# Fitting a helical minibinder to an NAD(P)-binding domain

The surface covered by this binder was largely hydrophobic: a target helix rich in phenylalanine, leucine and isoleucine, together with neighbouring loops and helices that offered further aromatic rings and a few polar groups. The target was a eukaryotic NAD(P)-binding domain-containing protein.

Target sequence: MSNNRSALFLGATGAVGKALLIDLLKSGNYKTITTIGRREFEYNGPNKEALIQKVVSFEKLDDHKEAFTGSYDTVFCTLGTTRADAGSVENFVKIDKDYVINAAKLIRQQNPSEDLHFLYCSSAGANPKSSFLYMKTKGEIEQELTEIGFNKVTIFRPGVLKADRVRYNFRYIELLFVLFVNLIDYVIPRKAIVHVDVVGRAMRKVATEEVEFEDYEITLADNGTLIETANHKKIHEIAS

Starting binder: SRIEELHNEFFDADPEEKERIMAEALEEAINSDDIADHVAFLDFLYVLFQSDNDDDIDFALDALISFAAHFQ

Predicted complex (target, then binder):
């Protein structure tokens, strides 16, 4: 069936985001996919004509309201912290939280009549009370997303992400990390590690297929938002 | 090293202190340019992944995910 659906996409240049975007474009489930980012990126794969790229300043989102306005039914968000470019790690992680939450609020504000499904790539261990800054930040984002008023929020909590491609300026620490992940994979397979392609496929399937969640994976918020949570094991099940 | 000291302190700590020790070891590792510190941190995690205590494994997993997110 030709699909007239339109999706908004945040975080397309990250590891999970790239995998998800490619999977979405290959599948053809959406007539258009509009990416919101800081810079344009090159894409020469299948269904290129469905891809619309919009460049915004996340510091001045109110200047870009038109970019967030459309007949979207789906928002994919794979924004996350990957570097400490702006000083301290603490400051960098907090800024990424603000980017996610401010964009999500603007999306709801600019599309007040739409049934919106927000799919967020969080992390295993996400907890607003965590001593780990990354886990605390992810947990706070999860809580705040459920308060915005989307019709449905699906939270994905993958474990350690594995990708096929190393970065352009390969560093010894990236090699050390890859070797370590392979070591623990032999000891505790699938317990801690998930490929970014698997996460991307799970996010697409939840957005585009009839995926069943167990009662303990579902919460109905007081504001009427339906919340689904896919832990690491559920992600593998969905994607299989 | 400081990470090795934290590793040794971990086993006598209660669960709340264990989480704090892991978070401190993570901060030490991500702020270091010394491969010896990175290896010590990963060795600490490797030991915990073999623990019979699920809380220890979960702390190590949280630390590993946070470490990976910092370095991509």
């Amino acid at each position: 069936m030709s699909n007239n659906r339109s999706a908004l996409f945040l975080g397309a240049t990250g590891a999970v985001g790239k995998a998800l975007l490619i999977d979405l474009l290959k599948s053809g489930n959406y007539k258009t996919i509009t990416t919101i980012g800081r810079r344009e990126f090159e894409y020469n794969g299948p269904n290129k004509e469905a891809l619309i790229q919009k460049v915004v300043s996340f510091e001045k989102l109110d200047d870009h309201k038109e970019a967030f306005t459309g007949s979207y039914d789906t928002v994919f968000c794979t924004l996350g912290t990957t570097r400490a470019d702006a000083g301290s790690v603490e400051n960098f992680v907090k800024i990424d939280k603000d980017y996610v939450i401010n964009a999500a609020k603007l999306i709801r504000q600019q599309n007040p009549s739409e049934d919106l499904h927000f799919l967020y790539c969080s992390s295993a261990g996400a907890n607003p009370k965590s001593s780990f800054l990354y886990m605390k930040t992810k947990g706070e984002i999860e809580q705040e997303l459920t308060e915005i008023g989307f019709n449905k929020v699906t939270i994905f909590r993958p474990g350690v992400l594995k990708a096929d491609r190393v970065r352009y300026n390969f560093r010894y620490i990236e090699l050390l990390f890859v070797l370590f992940v392979n070591l623990i994979d032999y000891v505790i397979p699938r317990k801690a590690i998930v490929h970014v392609d698997v996460v991307g496929r799970a996010m697409r399937k939840v957005a585009t297929e009839e995926v069943e969640f167990e009662d303990y994976e579902i919460t109905l918020a007081d504001n009427g938002t339906l919340i689904e949570t896919a832990n690491h094991k559920k992600i593998h099940e969905i994607a299989s | 090293s400081r990470i090795e000291e934290l590793h040794n302190e971990f086993f006598d700590a209660d669960p709340e202190e264990k989480e704090r020790i892991m978070a401190e070891a993570l901060e030490e590792a991500i702020n270091s340019d010394d491969i010896a510190d990175h290896v010590a941190f990963l060795d600490f995690l490797y030991v915990l992944f073999q623990s019979d205590n699920d809380d220890d494994i979960d702390f190590a997993l949280d630390a590993l995910i946070s470490f990976a997110a910092h370095f991509q």

The binder had 72 residues, so every residue numbered above 72 below belongs to the target, and the rest to the binder. All structures were predicted and all effects came from comparing computed interface scores, with nothing measured.

## 1. Serine in place of Ala23

Ala23, in binder helix 2, rested against the target's loop residues Ser131 and Phe132. With serine there, predicted affinity decreased, and the start remained the running best. The serine hydrogen-bonded to the Ser131 backbone but lost Phe132, and Glu19 lost a hydrogen bond to Ser131. The new bond probably did not repay those losses.

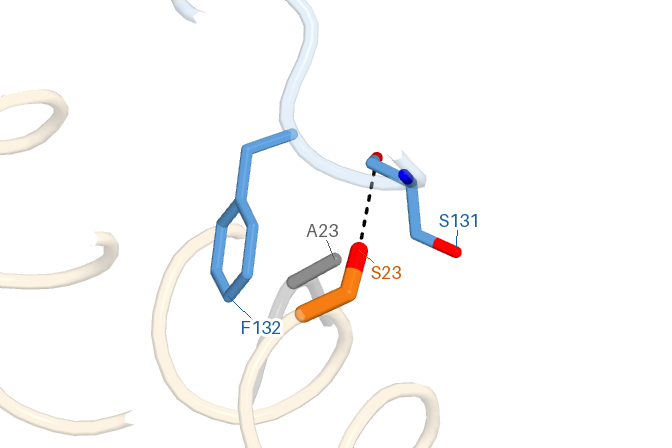
Serine (orange) in place of Ala23 (gray), with target Ser131 and Phe132 in blue. In every panel, a dashed line is a polar contact in that particular model; the text goes by what most predictions agree on, which may be fewer bonds.

## 2. Aspartate in place of Phe49

Phe49, in helix 3, lay against target Phe180, Ile184 and Ile188. Computed binding went down sharply with aspartate, so phenylalanine stayed. The binder could no longer be placed reliably on the target. A short, charged side chain presumably suited this greasy patch poorly.

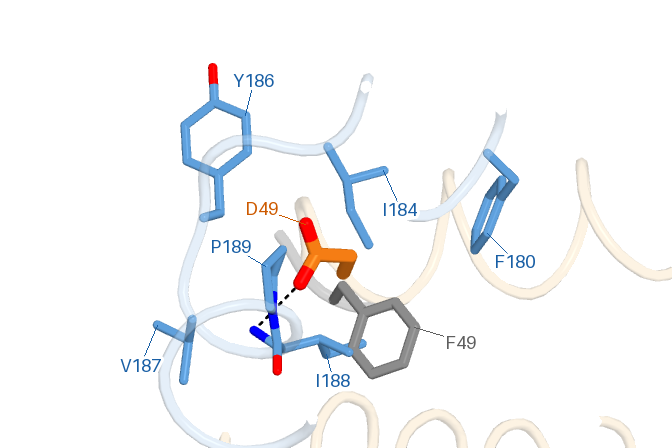
Aspartate in place of Phe49, with target Phe180, Ile184 and Ile188.

## 3. Arginine in place of Glu19

Glu19, in helix 2, hydrogen-bonded to both the backbone and side chain of target Ser131. The arginine variant was a poorer predicted binder and was dropped. Arg19 only grazed Ser131, and Ala23 lost its contacts with the loop. Arginine likely could not replace glutamate as a hydrogen-bond acceptor.

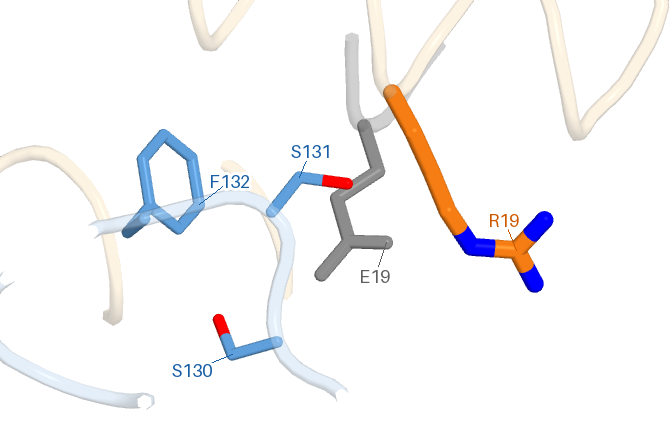
Arginine in place of Glu19, with target Ser130, Ser131 and Phe132.

## 4. Alanine in place of Leu61

Leu61, in helix 4, touched target Ala192. Alanine left predicted affinity essentially unchanged, and leucine was retained. Ala61 just reached Val160, while Phe49 picked up Ala192 and Asp54 formed a salt bridge with Lys191. Such gains may have offset the smaller side chain and a lost Glu19 hydrogen bond.

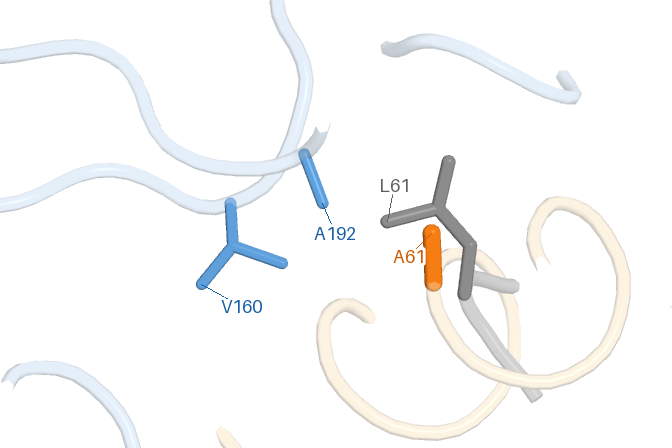
Alanine in place of Leu61, with target Val160 and Ala192.

## 5. Tyrosine in place of His70

His70, near the end of helix 4, made only glancing contact with target Arg83, Ala84 and Val89. Predicted affinity increased with tyrosine, and this variant became the running best. Tyr70 settled against Val89, and Asp54 gained a salt bridge with Arg190. The larger ring probably reached the hydrophobic surface more fully.

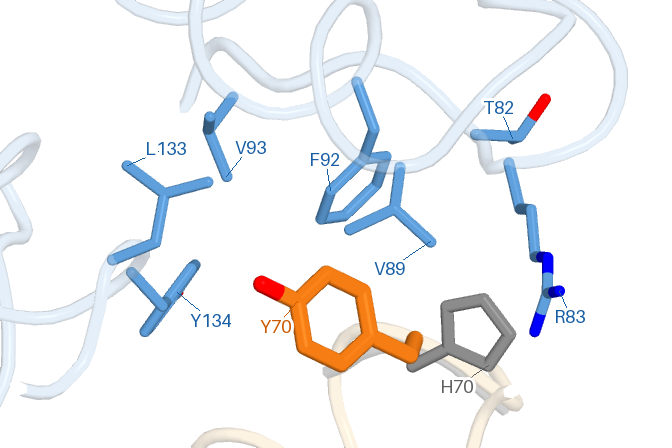
Tyrosine in place of His70, with target Val89, Phe92 and Tyr134.

## 6. Glycine in place of Ala23

Ala23 still sat against target Ser131 and Phe132. The predicted effect of glycine was strongly negative, and alanine was kept. Gly23 hardly met Phe132, and the salt bridges from Asp54 and Asp58 to Arg190 disappeared. Removing the methyl group likely cost packing and may have loosened the helix.

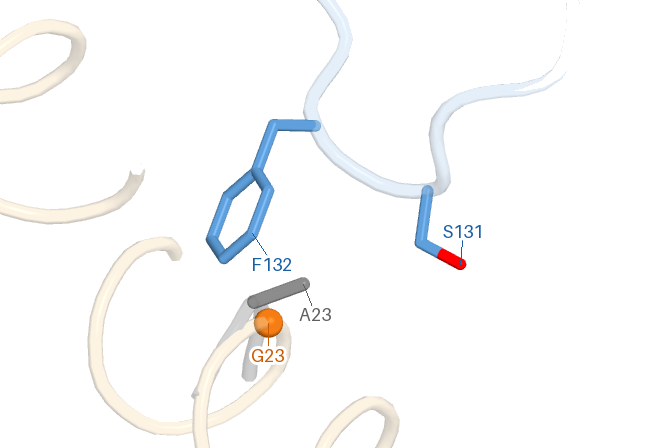
Glycine in place of Ala23, with target Ser131 and Phe132.

## 7. Valine in place of Phe67

Phe67, in helix 4, spanned target Ile173 and Phe177. Valine was inferior by the score and was not carried forward. It reached only Phe177, and His38 lost its hydrogen bond to Tyr172. Although hydrophobic, valine was apparently too short to serve both partners.

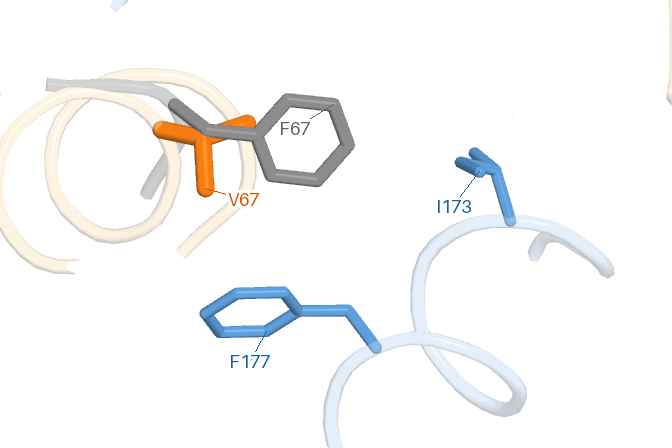
Valine in place of Phe67, with target Ile173 and Phe177.

## 8. Isoleucine in place of Phe71

Phe71, one helical turn further on, leaned on target Ile173. With isoleucine, computed binding went up greatly, and the replacement joined Tyr70 in the running best. Ile71 contacted both Ile173 and Phe177, and its backbone hydrogen-bonded to Arg171. Next door, Tyr70 gained contact with Tyr134 and a hydrogen bond to its backbone. The more compact side chain may have let the whole helix end seat more closely.

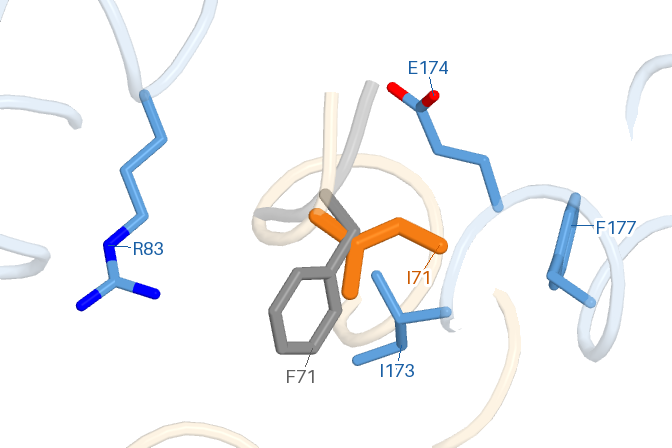
Isoleucine in place of Phe71, with target Ile173, Glu174 and Phe177.

## 9. Glycine in place of Ala23, alongside Ile71

In the new running best, Ala23 touched the same target pair, Ser131 and Phe132. Glycine again gave a much poorer predicted binder and was discarded. It only brushed Phe132, and this time Glu19 lost a hydrogen bond to Ser131. The side effects differed between the two glycine variants, pointing to the missing methyl group as the shared cause.

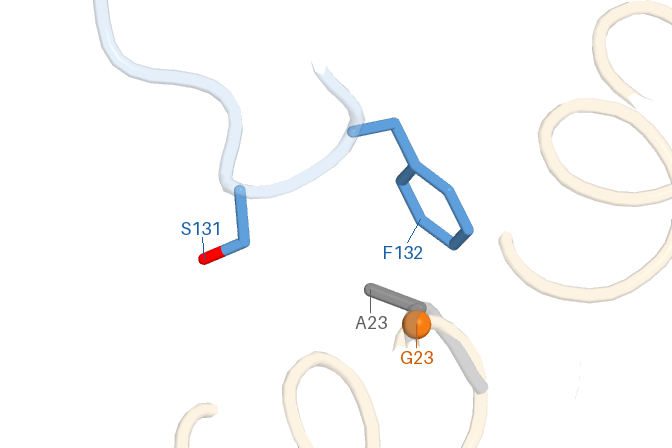
Glycine in place of Ala23, shown with target Ser131 and Phe132.

## 10. Histidine in place of Tyr70

Tyr70 now nestled among target Val89, Phe92 and Tyr134 and hydrogen-bonded to the Tyr134 backbone. Restoring histidine decreased predicted affinity, so tyrosine stayed. His70 kept only Val89, supporting the idea that tyrosine's reach and hydroxyl group suited this aromatic site.

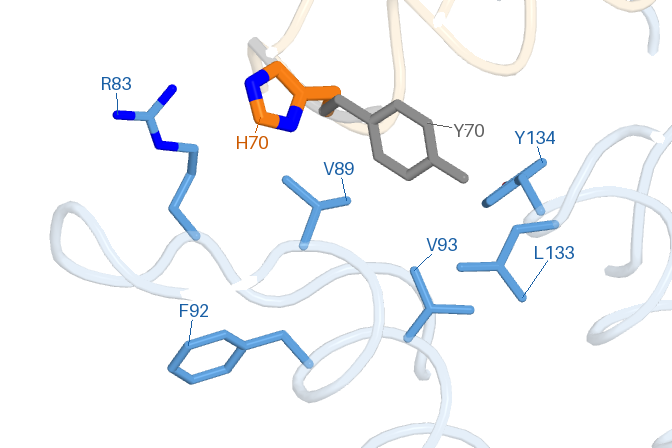
Histidine in place of Tyr70, with target Val89, Phe92 and Tyr134.

## 11. Tyrosine in place of Glu19

Glu19 hydrogen-bonded to target Ser131 and also touched Phe132. Tyrosine proved far inferior by the score and was set aside. It made only faint contact with Ser131. As with arginine, a bulkier residue seemed unable to reproduce the carboxylate's fit to this loop.

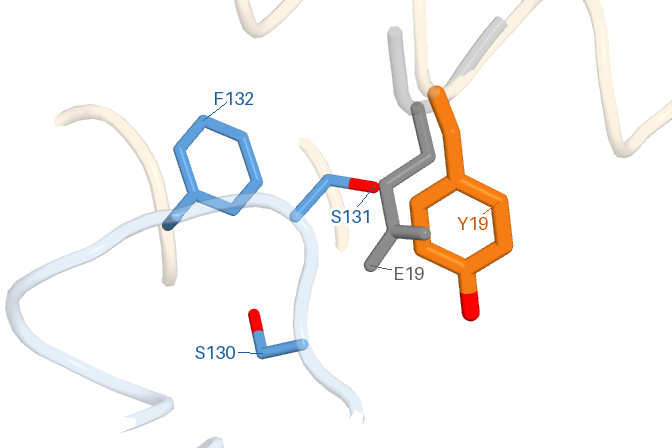
Tyrosine in place of Glu19, with target Ser130, Ser131 and Phe132.

## 12. Arginine in place of Leu64

Leu64, in helix 4, sat among target Val160, Phe177 and Phe180. Computed binding went down with arginine, and leucine remained. Arg64 kept Val160, reached Ile188 and formed a salt bridge with Asp185, but left both phenylalanines, while contacts along helix 3 shifted. The salt bridge probably could not compensate for the lost hydrophobic fit.

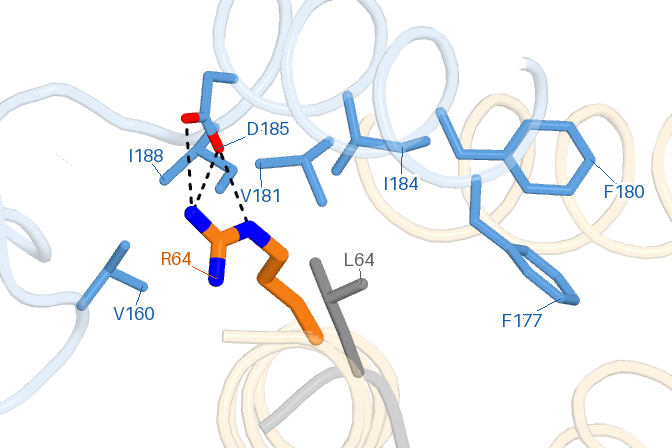
Arginine in place of Leu64, with target Val160, Phe177, Phe180 and Asp185.

## 13. Aspartate in place of Phe67

Phe67 still bridged target Ile173 and Phe177. Aspartate had a large negative predicted effect and was rejected. It retained only Phe177, and Ile71 lost its backbone hydrogen bond to Arg171. Aspartate shared valine's short reach and likely added the cost of a charge against a nonpolar surface.

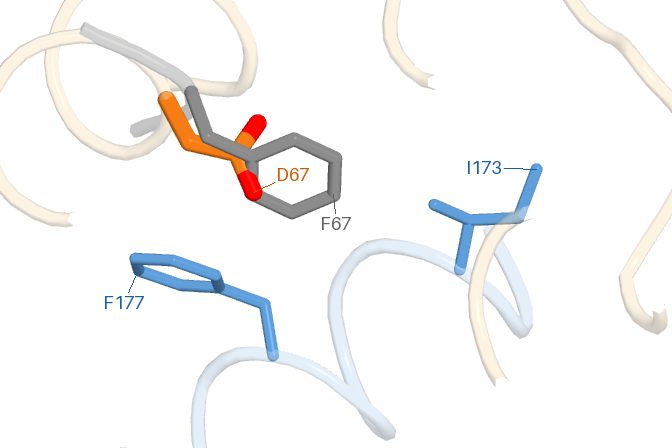
Aspartate in place of Phe67, with target Ile173 and Phe177.

## 14. Isoleucine in place of Leu45

Leu45, in helix 3, contacted target Phe180. The isoleucine variant was a better predicted binder and became the running best. Ile45 touched the same ring, while Phe49 lost its contact with it, so the contacts did not explain the gain.

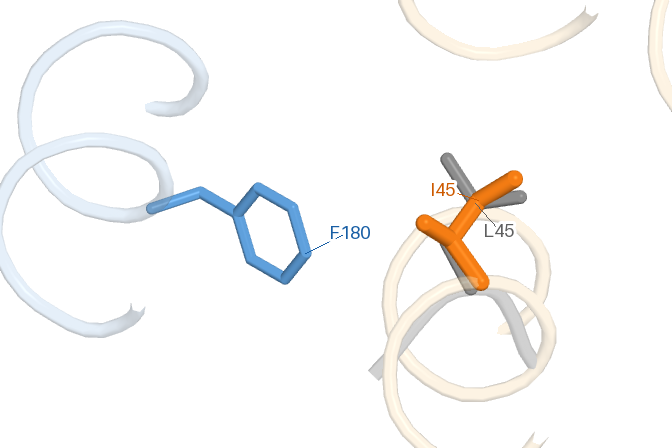
Isoleucine in place of Leu45, with target Phe180.

## 15. Glutamine in place of Ala68

Ala68, in helix 4, lay against target Phe177. Computed binding stayed about level with glutamine, and alanine was retained. Gln68 kept Phe177, reached Leu161 and hydrogen-bonded to that residue's backbone. The cost of ordering and desolvating a flexible polar side chain may have cancelled the benefit.

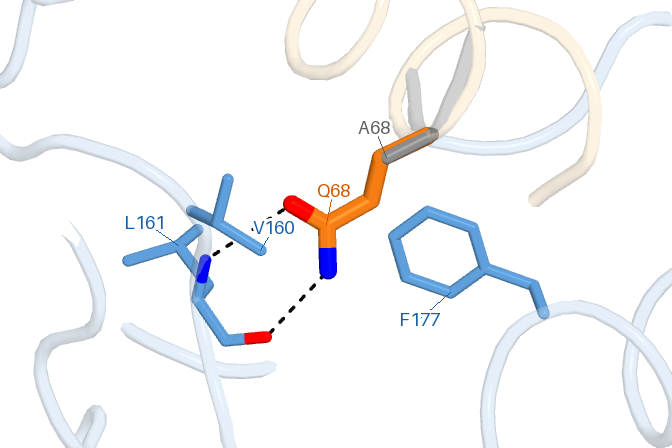
Glutamine in place of Ala68, with target Val160, Leu161 and Phe177.

## The overall best and what this target wants

The best design carried Ile45, Tyr70 and Ile71, and was a far better predicted binder than the start.

Final binder: SRIEELHNEFFDADPEEKERIMAEALEEAINSDDIADHVAFLDFIYVLFQSDNDDDIDFALDALISFAAYIQ

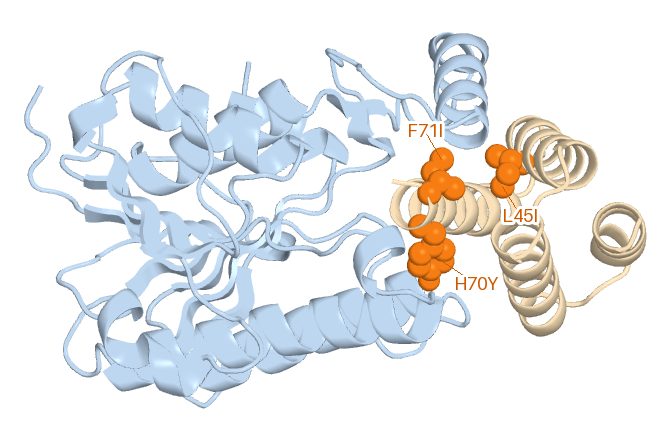
The final complex, with the target pale blue, the binder pale orange and the replaced side chains as orange spheres.

The predictions favored hydrophobic side chains facing the target stretch from Ile173 to Ile188, notably the binder's Phe49, Leu64 and Phe67. Shape mattered too: isoleucine outperformed leucine at 45 and phenylalanine at 71, while tyrosine beat histidine at 70, beside target Val89, Phe92 and Tyr134. At the target's Ser131 and Phe132, the preference was for a hydrogen-bonding glutamate at 19 and a small, nonpolar alanine at 23. Positions 61 and 68 each tolerated the one replacement tried.

The predictions argued against charged residues at 49, 64 and 67, a shorter side chain at 67, bulky ones at 19, and glycine or serine at 23. They also disfavored trading established hydrophobic contacts for a new hydrogen bond or salt bridge.